The surface this binder covers is a largely greasy patch with a positively charged edge. A strand rich in methionine runs through its middle and leads into a loop with an aromatic residue. A short stretch of helix lies to one side, and lysines supply the charge. The target is the PEP-utilising enzyme C-terminal domain-containing protein from Listeria booriae, possibly one domain of it. The binder is a nanobody, a single antibody domain that grips mainly through its loops. Everything here, structures and outcomes alike, was computed by a prediction model; no experiment has tested it.

Target sequence: MRSFEGLLDVAQNLTAAYKLNKEREDLVSKVGSKIKEAAACGKDRIHLCGDLQTRVIDMNLTPELANEGFKMMAFVDSIEISWAKK

Starting nanobody sequence: QVQLQESGGGLVQAGGSLTLSCAVSGLTFSRYHMGWFRQAPGKEREFVAAIYALDDDTYYTDSVKGRFTISRDNAKNTVFLQMNSLKPEDTAVYYCAAVYRLGILSTTGKGGYYYWGQGTQVTVSS

Co-folded model of the target and the binder:
């Protein structure tokens, strides 16, 4: 049927895009919560390790954090994110 | 075309001082984080120091803290590494590197840095 031609690929792509966007939003919220929690305890930086470090890199969050003014340093096993004033 | 050119290396006795320079062309220098790495014979390249774009904040590897100072002059498109109290363990080829301000500084020498210089030899004799 020509009215449904290509629709399977479109539907599958839209669902995949929705899932990736939700995963990204959840990651942003989780990193944001970690920053807020650390700041509320008087800290001026955090370290993200393991899965969280990997997801932050894979989901390309580092340019957005840098654009907001966070300073970051990538170590072997972690990413340091700092909001310390100079 | 982007070029990073190190200079100022040489032979110096232990306890001596050297200043390395890295002249940068082909990019908007003030928008780049700058770093220095070094590689000794038979060892992997290791992080030495970095200076952030915009506010010039600095970071040093532990073995050079208090002895080395990184600085930059945006008018001259140049980053510097002042090395004091040099030790034989500081003997290496020193490289400057650059990453755009929205990129991430890295202590591993893998990823993060887009541009590298050719290196300058520093030799510290006992």
């Amino acid at each position: 049927m020509r009215s449904f031609e290509g629709l399977l690929d479109v539907a599958q792509n839209l669902t995949a895009a929705y899932k990736l966007n939700k995963e990204r939003e959840d990651l942003v919220s989780k990193v944001g919560s970690k920053i807020k929690e650390a700041a509320a305890c008087g800290k001026d930086r955090i370290h993200l390790c393991g899965d969280l470090q990997t997801r932050v890199i894979d989901m390309n969050l580092t340019p957005e954090l840098a654009n907001e003014g966070f300073k970051m340093m990538a170590f072997v096993d972690s990413i340091e994110i700092s909001w310390a004033k100079k | 075309q982007v070029q990073l050119q190190e200079s100022g290396g040489g032979l110096v006795q232990a306890g001596g001082s050297l200043t390395l320079s890295c002249a940068v062309s082909g990019l908007t220098f003030s928008r780049y984080h700058m770093g220095w790495f070094r590689q000794a014979p038979g060892k992997e390249r290791e992080f030495v120091a970095a200076i952030y774009a915009l506010d010039d904040d600095t970071y040093y590897t532990d073995s050079v803290k208090g002895r080395f100072t990184i600085s930059r002059d945006n008018a001259k498109n140049t980053v510097f590494l002042q090395m004091n109290s040099l030790k034989p363990e500081d003997t290496a080829v020193y490289y400057c590197a650059a990453v755009y301000r929205l990129g991430i500084l890295s202590t591993t020498g893998k990823g993060g840095y887009y541009y590298w210089g050719q290196g300058t030899q520093v030799t510290v004799s006992s």

Residues are numbered sequentially along each chain, not by an antibody scheme. The central strand of the target holds Lys71, Met72, Met73 and Ala74, followed by Phe75 and Val76 in a loop. Pro63, Ala66 and Asn67 sit on the helix, and Lys86 lies at the chain's end.

In the starting model, the binder's second loop (CDR2) set Tyr52 against target Lys71, while Asp55 and Asp57 formed salt bridges with that lysine. Tyr59 covered Met73 and Phe75. In the third loop (CDR3), Leu102 met the helix, Ile104 and Leu105 lay on the methionine strand, Thr107 bonded to Ala74, and Thr108 touched Val76. This design was the first incumbent.

## Trial 1: Y52E and L102P

Think of Y52E with L102P as a large downgrade to predicted binding. In the incumbent, Tyr52 in CDR2 lay against target Lys71, and its side chain hydrogen-bonded to the backbone of Met72. Leu102 in CDR3 rested on Ala66 and Asn67. The model could not place either new residue with confidence. Glutamate's charge is opposite to that of Lys71, but it has no aromatic ring, which may have cost more than the charge gave back. The pair cannot be separated, and the incumbent stayed.

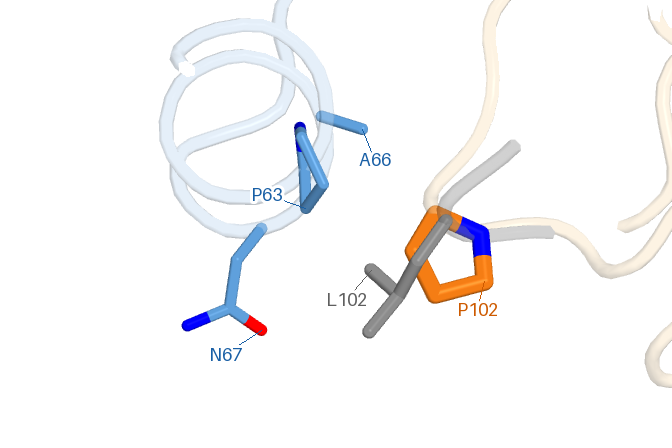
L102P laid onto the earlier design's pose, with the old side chain in gray, the new one in orange and target residues Pro63, Ala66 and Asn67 in blue. In every panel, a dashed line is a polar contact in that particular model; the description keeps to bonds found in a majority of the models.

## Trial 2: L102G

So here's the deal with the L102G variant: it was predicted to bind the target worse. Leu102 had been the binder's greasy contact with the helix, at Ala66 and Asn67. Glycine has no side chain to cover them, which probably explains the loss, although its own position was not modelled reliably. This replacement was made alone, so the result belongs to position 102. The incumbent was unchanged.

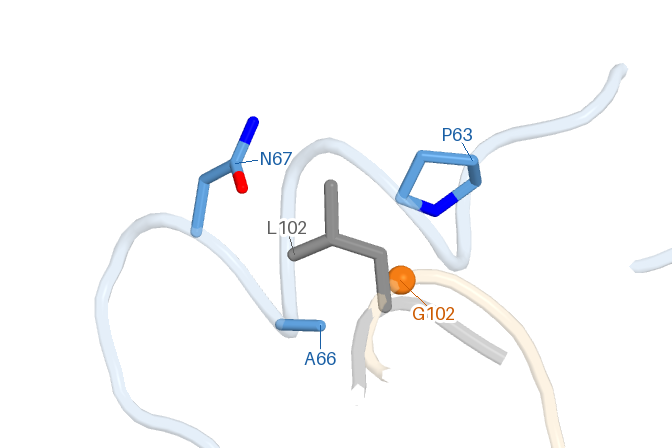
L102G beside target residues Pro63, Ala66 and Asn67.

## Trial 3: Y52F and L105I

Y52F with L105I was expected to improve binding. Phe52 gave up the tyrosine's hydrogen bond to the backbone of Met72, but it lay against both Lys71 and Met73. Ile105 kept what Leu105 had: contact with Met73 and backbone pairing with Ala74. Elsewhere, Thr107 lost its contact with Met73. One likely reason for the gain is that phenylalanine, less polar than tyrosine, suits a surface lined with methionine. The two replacements were not tested apart. Both were carried forward in the new incumbent.

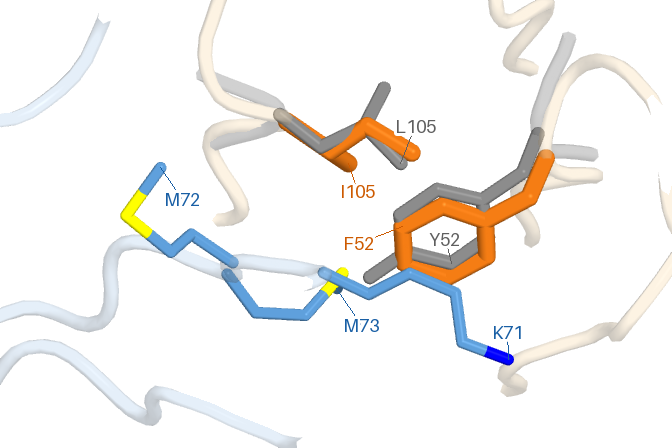
Y52F and L105I beside target residues Lys71, Met72 and Met73.

## Trial 4: T107F

T107F left the design a much weaker binder, by prediction. Thr107 sat in CDR3, where its backbone paired with that of target Ala74, its side chain bonded to the same backbone, and it also touched Phe75. No trustworthy position emerged for Phe107. Its side chain is far larger and cannot form a hydrogen bond of that kind, a plausible reason for the drop. The incumbent stayed.

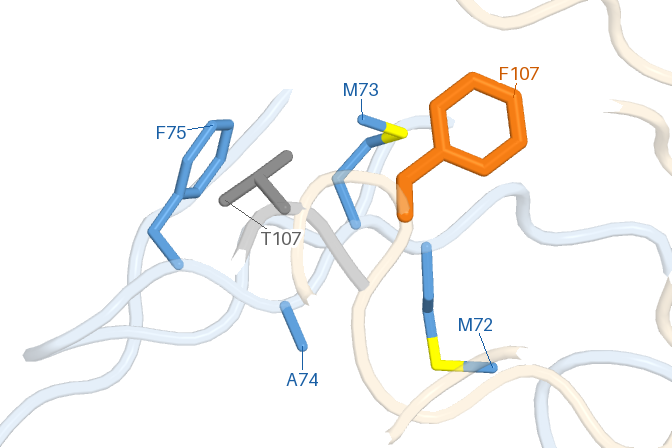
T107F laid onto the earlier design's pose, beside target residues Met72, Met73, Ala74 and Phe75.

## Trial 5: F52Y and T107P

Looked at F52Y with T107P. Predicted call: greatly reduces binding. Phe52 had covered Lys71 and Met73, and Thr107 had held Ala74 through both backbone and side chain while touching Phe75. Neither new residue could be placed with confidence. Proline's side chain, like phenylalanine's, cannot replace threonine's hydrogen bond, which may be part of the problem. How much F52Y contributed is unknown. The incumbent stayed.

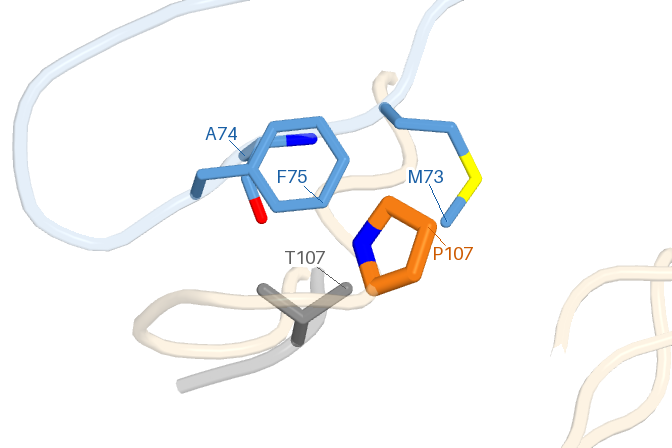
T107P laid onto the earlier design's pose, beside target residues Met73, Ala74 and Phe75.

## Trial 6: D56T and D57I

Think of D56T with D57I as a large downgrade to predicted binding. Both positions are in CDR2. The backbone of Asp56 hydrogen-bonded to Lys86, while Asp57 formed a salt bridge with Lys71 and lay against Lys86. The model gave no reliable placement for Thr56 or Ile57. Both replacements remove negative charge beside target lysines, the likeliest reason for the loss, though the share of each is unresolved. The incumbent was kept.

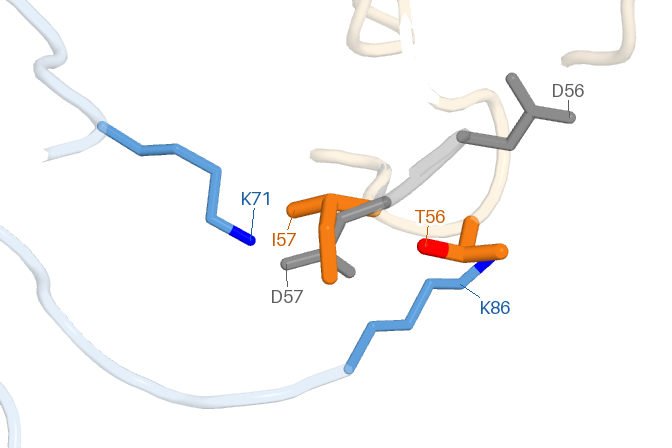
D57I and D56T laid onto the earlier design's pose, beside target residues Lys71 and Lys86.

## Trial 7: L102Y and I105F

So here's the deal with the L102Y and I105F variant: it was predicted to bind the target much worse. Leu102 had rested on Ala66 and Asn67, and Ile105 had touched Met73 while its backbone paired with Ala74. The new contacts were too uncertain to read. Both incoming side chains are bulkier, so crowding is a reasonable guess, but the trial cannot say at which position. The incumbent stayed.

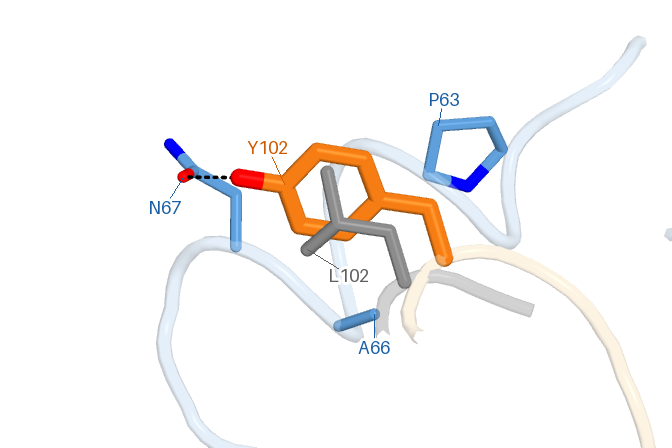
L102Y beside target residues Pro63, Ala66 and Asn67.

## Trial 8: I104P

I104P was expected to improve binding. Ile104, in CDR3, had reached Met72, Met73, Ala74 and Ile79 on the target; Pro104 touched only Met72 and Ala74. The direct contacts therefore shrank and do not explain the gain. Elsewhere, Phe52 now reached Met72 as well, and Asp55 lay more closely against Lys71. Proline is more rigid than isoleucine, so a steadier loop is possible but unproven. The replacement was made alone, and it joined Y52F and L105I in the new incumbent.

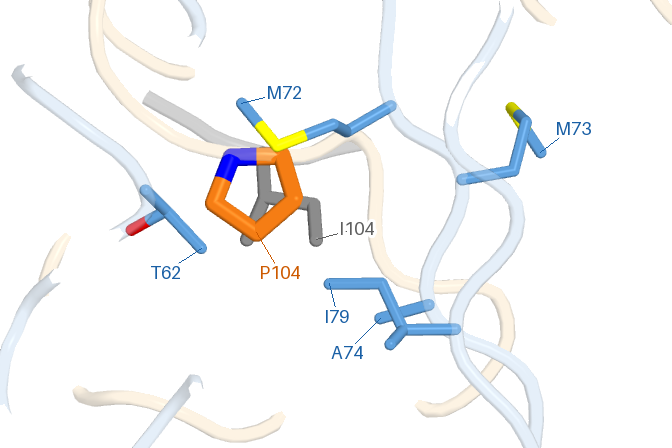
I104P beside target residues Thr62, Met72, Met73, Ala74 and Ile79.

## Trial 9: F52H and D56E

F52H with D56E left the design a much weaker binder, by prediction. Phe52 had spread over Lys71, Met72 and Met73, while Asp56 made only slight contact with Lys86. Neither His52 nor Glu56 received a dependable position. Histidine is aromatic but more polar than phenylalanine, which may suit the methionines less. D56E keeps the charge on a longer side chain, and its effect cannot be isolated. The incumbent stayed.

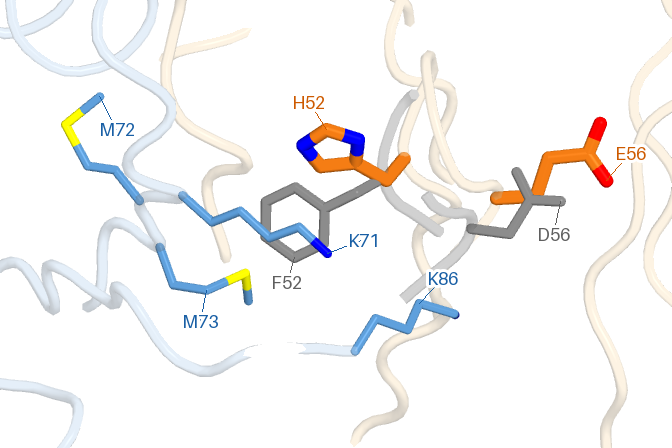
F52H and D56E beside target residues Lys71, Met72, Met73 and Lys86.

## Trial 10: S106G

Looked at S106G. Predicted call: reduces binding. Ser106, in CDR3, only grazed target Ala74, and Gly106 did the same. The visible changes were elsewhere: Phe52 lost its contact with Met72, and Asp55 no longer lay against Lys71. Glycine makes a chain more flexible, so a looser loop may have disturbed these neighbors. As a lone replacement, it can be held responsible for the result. The incumbent stayed.

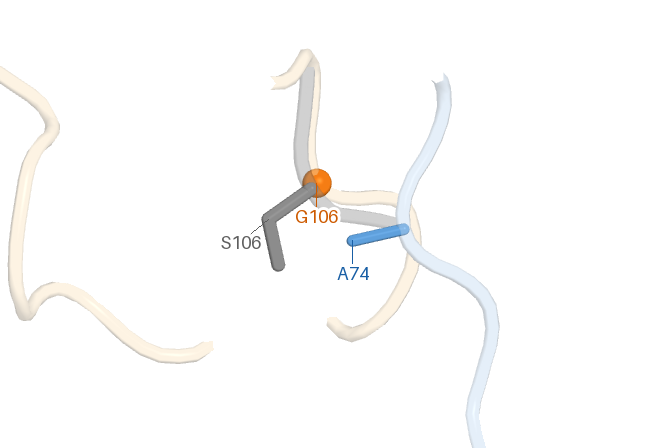
S106G beside target residue Ala74.

## Trial 11: D57E and P104G

Think of D57E with P104G as a large downgrade to predicted binding. Asp57 had formed a salt bridge with Lys71, and Pro104 had touched Met72 and Ala74. The model was unsure where both new residues belonged. Glutamate preserves the charge, whereas glycine removes the side chain that met the strand, so the lost surface at 104 may matter. The longer side chain at 57 could matter too. The incumbent stayed.

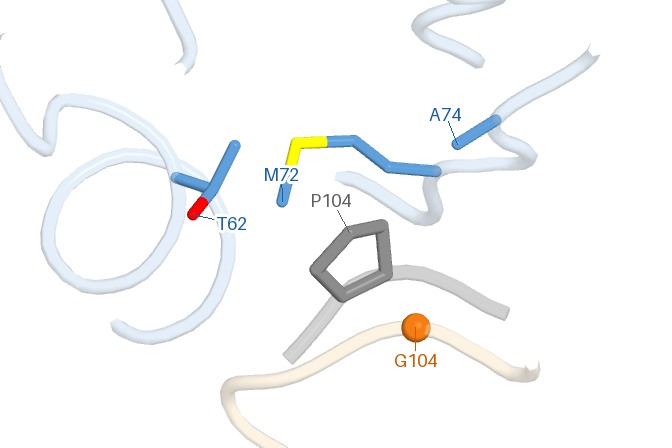
P104G laid onto the earlier design's pose, beside target residues Thr62, Met72 and Ala74.

## Trial 12: F52Q and D55I

So here's the deal with the F52Q and D55I variant: it was predicted to bind the target much worse. Phe52 had covered Lys71, Met72 and Met73. Asp55 had a salt bridge with Lys71, contact with Lys86 and a backbone hydrogen bond to Lys86. The replacements could not be positioned reliably. Together they removed an aromatic ring and a negative charge, either of which could account for the loss. The incumbent stayed.

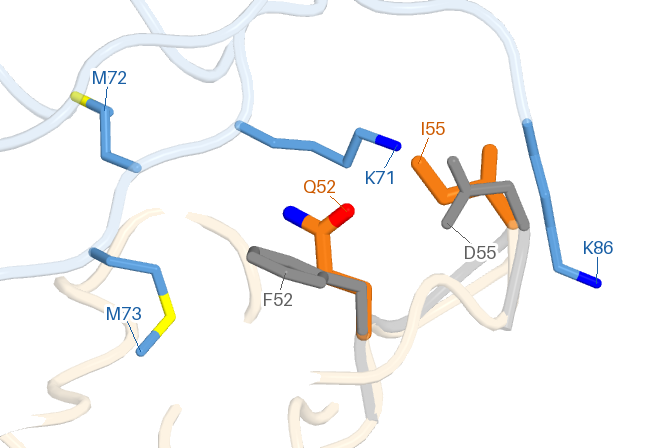
F52Q and D55I laid onto the earlier design's pose, beside target residues Lys71, Met72, Met73 and Lys86.

## Trial 13: F52Y and S106A

F52Y with S106A was expected to weaken binding greatly. Phe52 had touched Lys71, Met72 and Met73, but Tyr52 kept only Lys71. Ala106 grazed Ala74 just as Ser106 had, while Asp55 lost its close contact with Lys71. Tyrosine's added polar group may fit poorly beside the methionines, though S106A could share the blame. The incumbent stayed.

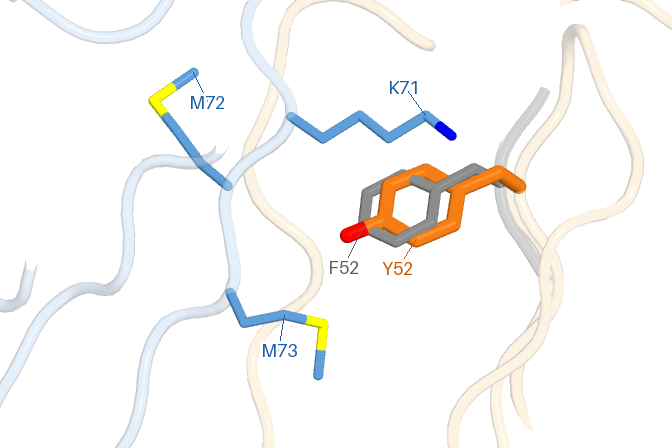
F52Y beside target residues Lys71, Met72 and Met73.

## Trial 14: D56F and D57L

D56F with D57L left the design a much weaker binder, by prediction. Asp56 had made slight contact with Lys86, and Asp57 had formed a salt bridge with Lys71. Phe56 and Leu57 had no settled positions in the model. Greasy side chains cannot offer lysine an opposite charge, a likely cause of the loss, but the two effects remain entangled. The incumbent stayed.

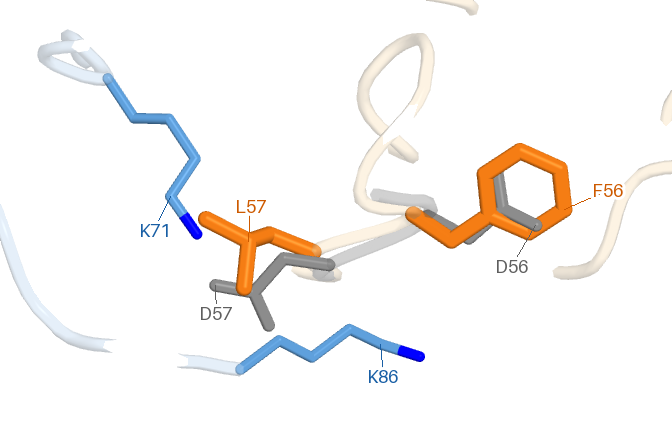
D57L and D56F laid onto the earlier design's pose, beside target residues Lys71 and Lys86.

## Trial 15: Y59F and L102P

Looked at Y59F with L102P. Predicted call: greatly reduces binding. Tyr59, in CDR2, had covered Met73 and Phe75; Leu102 had rested on Pro63, Ala66 and Asn67. The contacts of both new residues were left unresolved. Proline is smaller than leucine and may cover the helix less well. Y59F removes only a hydroxyl group, and its part is unknown. The incumbent stayed.

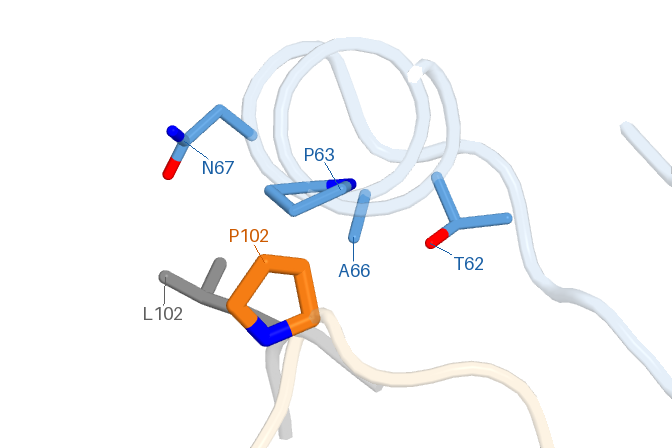
L102P laid onto the earlier design's pose, beside target residues Thr62, Pro63, Ala66 and Asn67.

## Trial 16: Y59R and R101H

Think of Y59R with R101H as an upgrade to predicted binding. Arg59 kept the contact with Met73 but lost Phe75, and it sat near target Arg45 and Lys71, whose like charges should repel it. His101 grazed Ala66, as Arg101 had. Phe47, in the binder's framework, gained contact with Met73. The contacts do not clearly explain the improvement, and the two replacements were not separated. Both were carried forward.

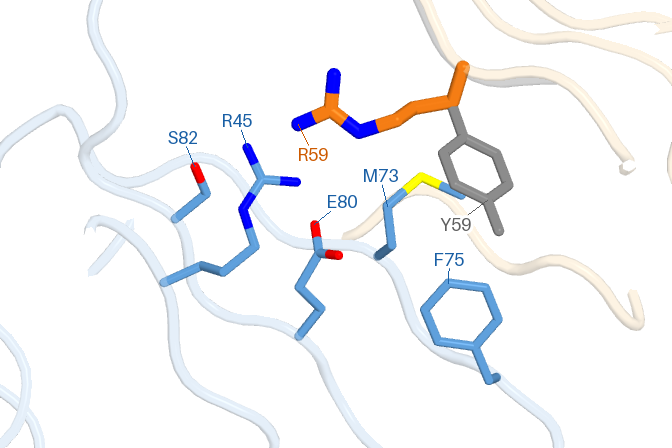
Y59R beside target residues Arg45, Met73, Phe75, Glu80 and Ser82.

## The overall best

The last incumbent was the best design overall, carrying Y52F, Y59R, R101H, I104P and L105I. It was predicted to bind far better than the start, with moderate confidence in its modelled interface.

Final nanobody sequence: QVQLQESGGGLVQAGGSLTLSCAVSGLTFSRYHMGWFRQAPGKEREFVAAIFALDDDTRYTDSVKGRFTISRDNAKNTVFLQMNSLKPEDTAVYYCAAVYHLGPISTTGKGGYYYWGQGTQVTVSS

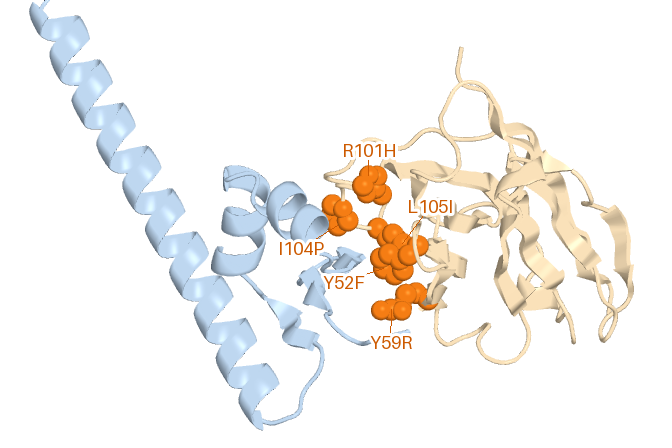
The whole final complex, with the target in pale blue, the binder in pale orange and the side chains that differ from the start as orange spheres.

## What this target wants from a binder

The predictions favor a greasy aromatic at position 52, over Lys71, Met72 and Met73. Phenylalanine served best; tyrosine, histidine, glutamine and glutamate all appeared in weaker designs, though always beside another replacement. Near Lys71 and Lys86, they favor keeping aspartate at 55, 56 and 57. Uncharged substitutes there coincided with large losses, as did glutamate at 56 and 57, but none was tested alone.

In CDR3, leucine at 102 suits the helix: glycine alone was worse, and proline and tyrosine appeared only in losing pairs. Proline at 104 beat isoleucine in a direct test, while glycine there came with a loss. Isoleucine at 105 is supported only alongside Y52F, and phenylalanine there fell in a losing pair. Serine at 106 is better kept, since glycine alone was worse. Threonine at 107, bonded to Ala74, looks important: phenylalanine alone was far worse, and proline also came with a large loss. Thr108, against Val76, was never varied.

Arginine at 59 is favored only together with histidine at 101, for reasons the contacts leave open. Above all, the predictions advise against removing negative charge beside the lysines, putting polar groups over the methionines, or trading away Thr107.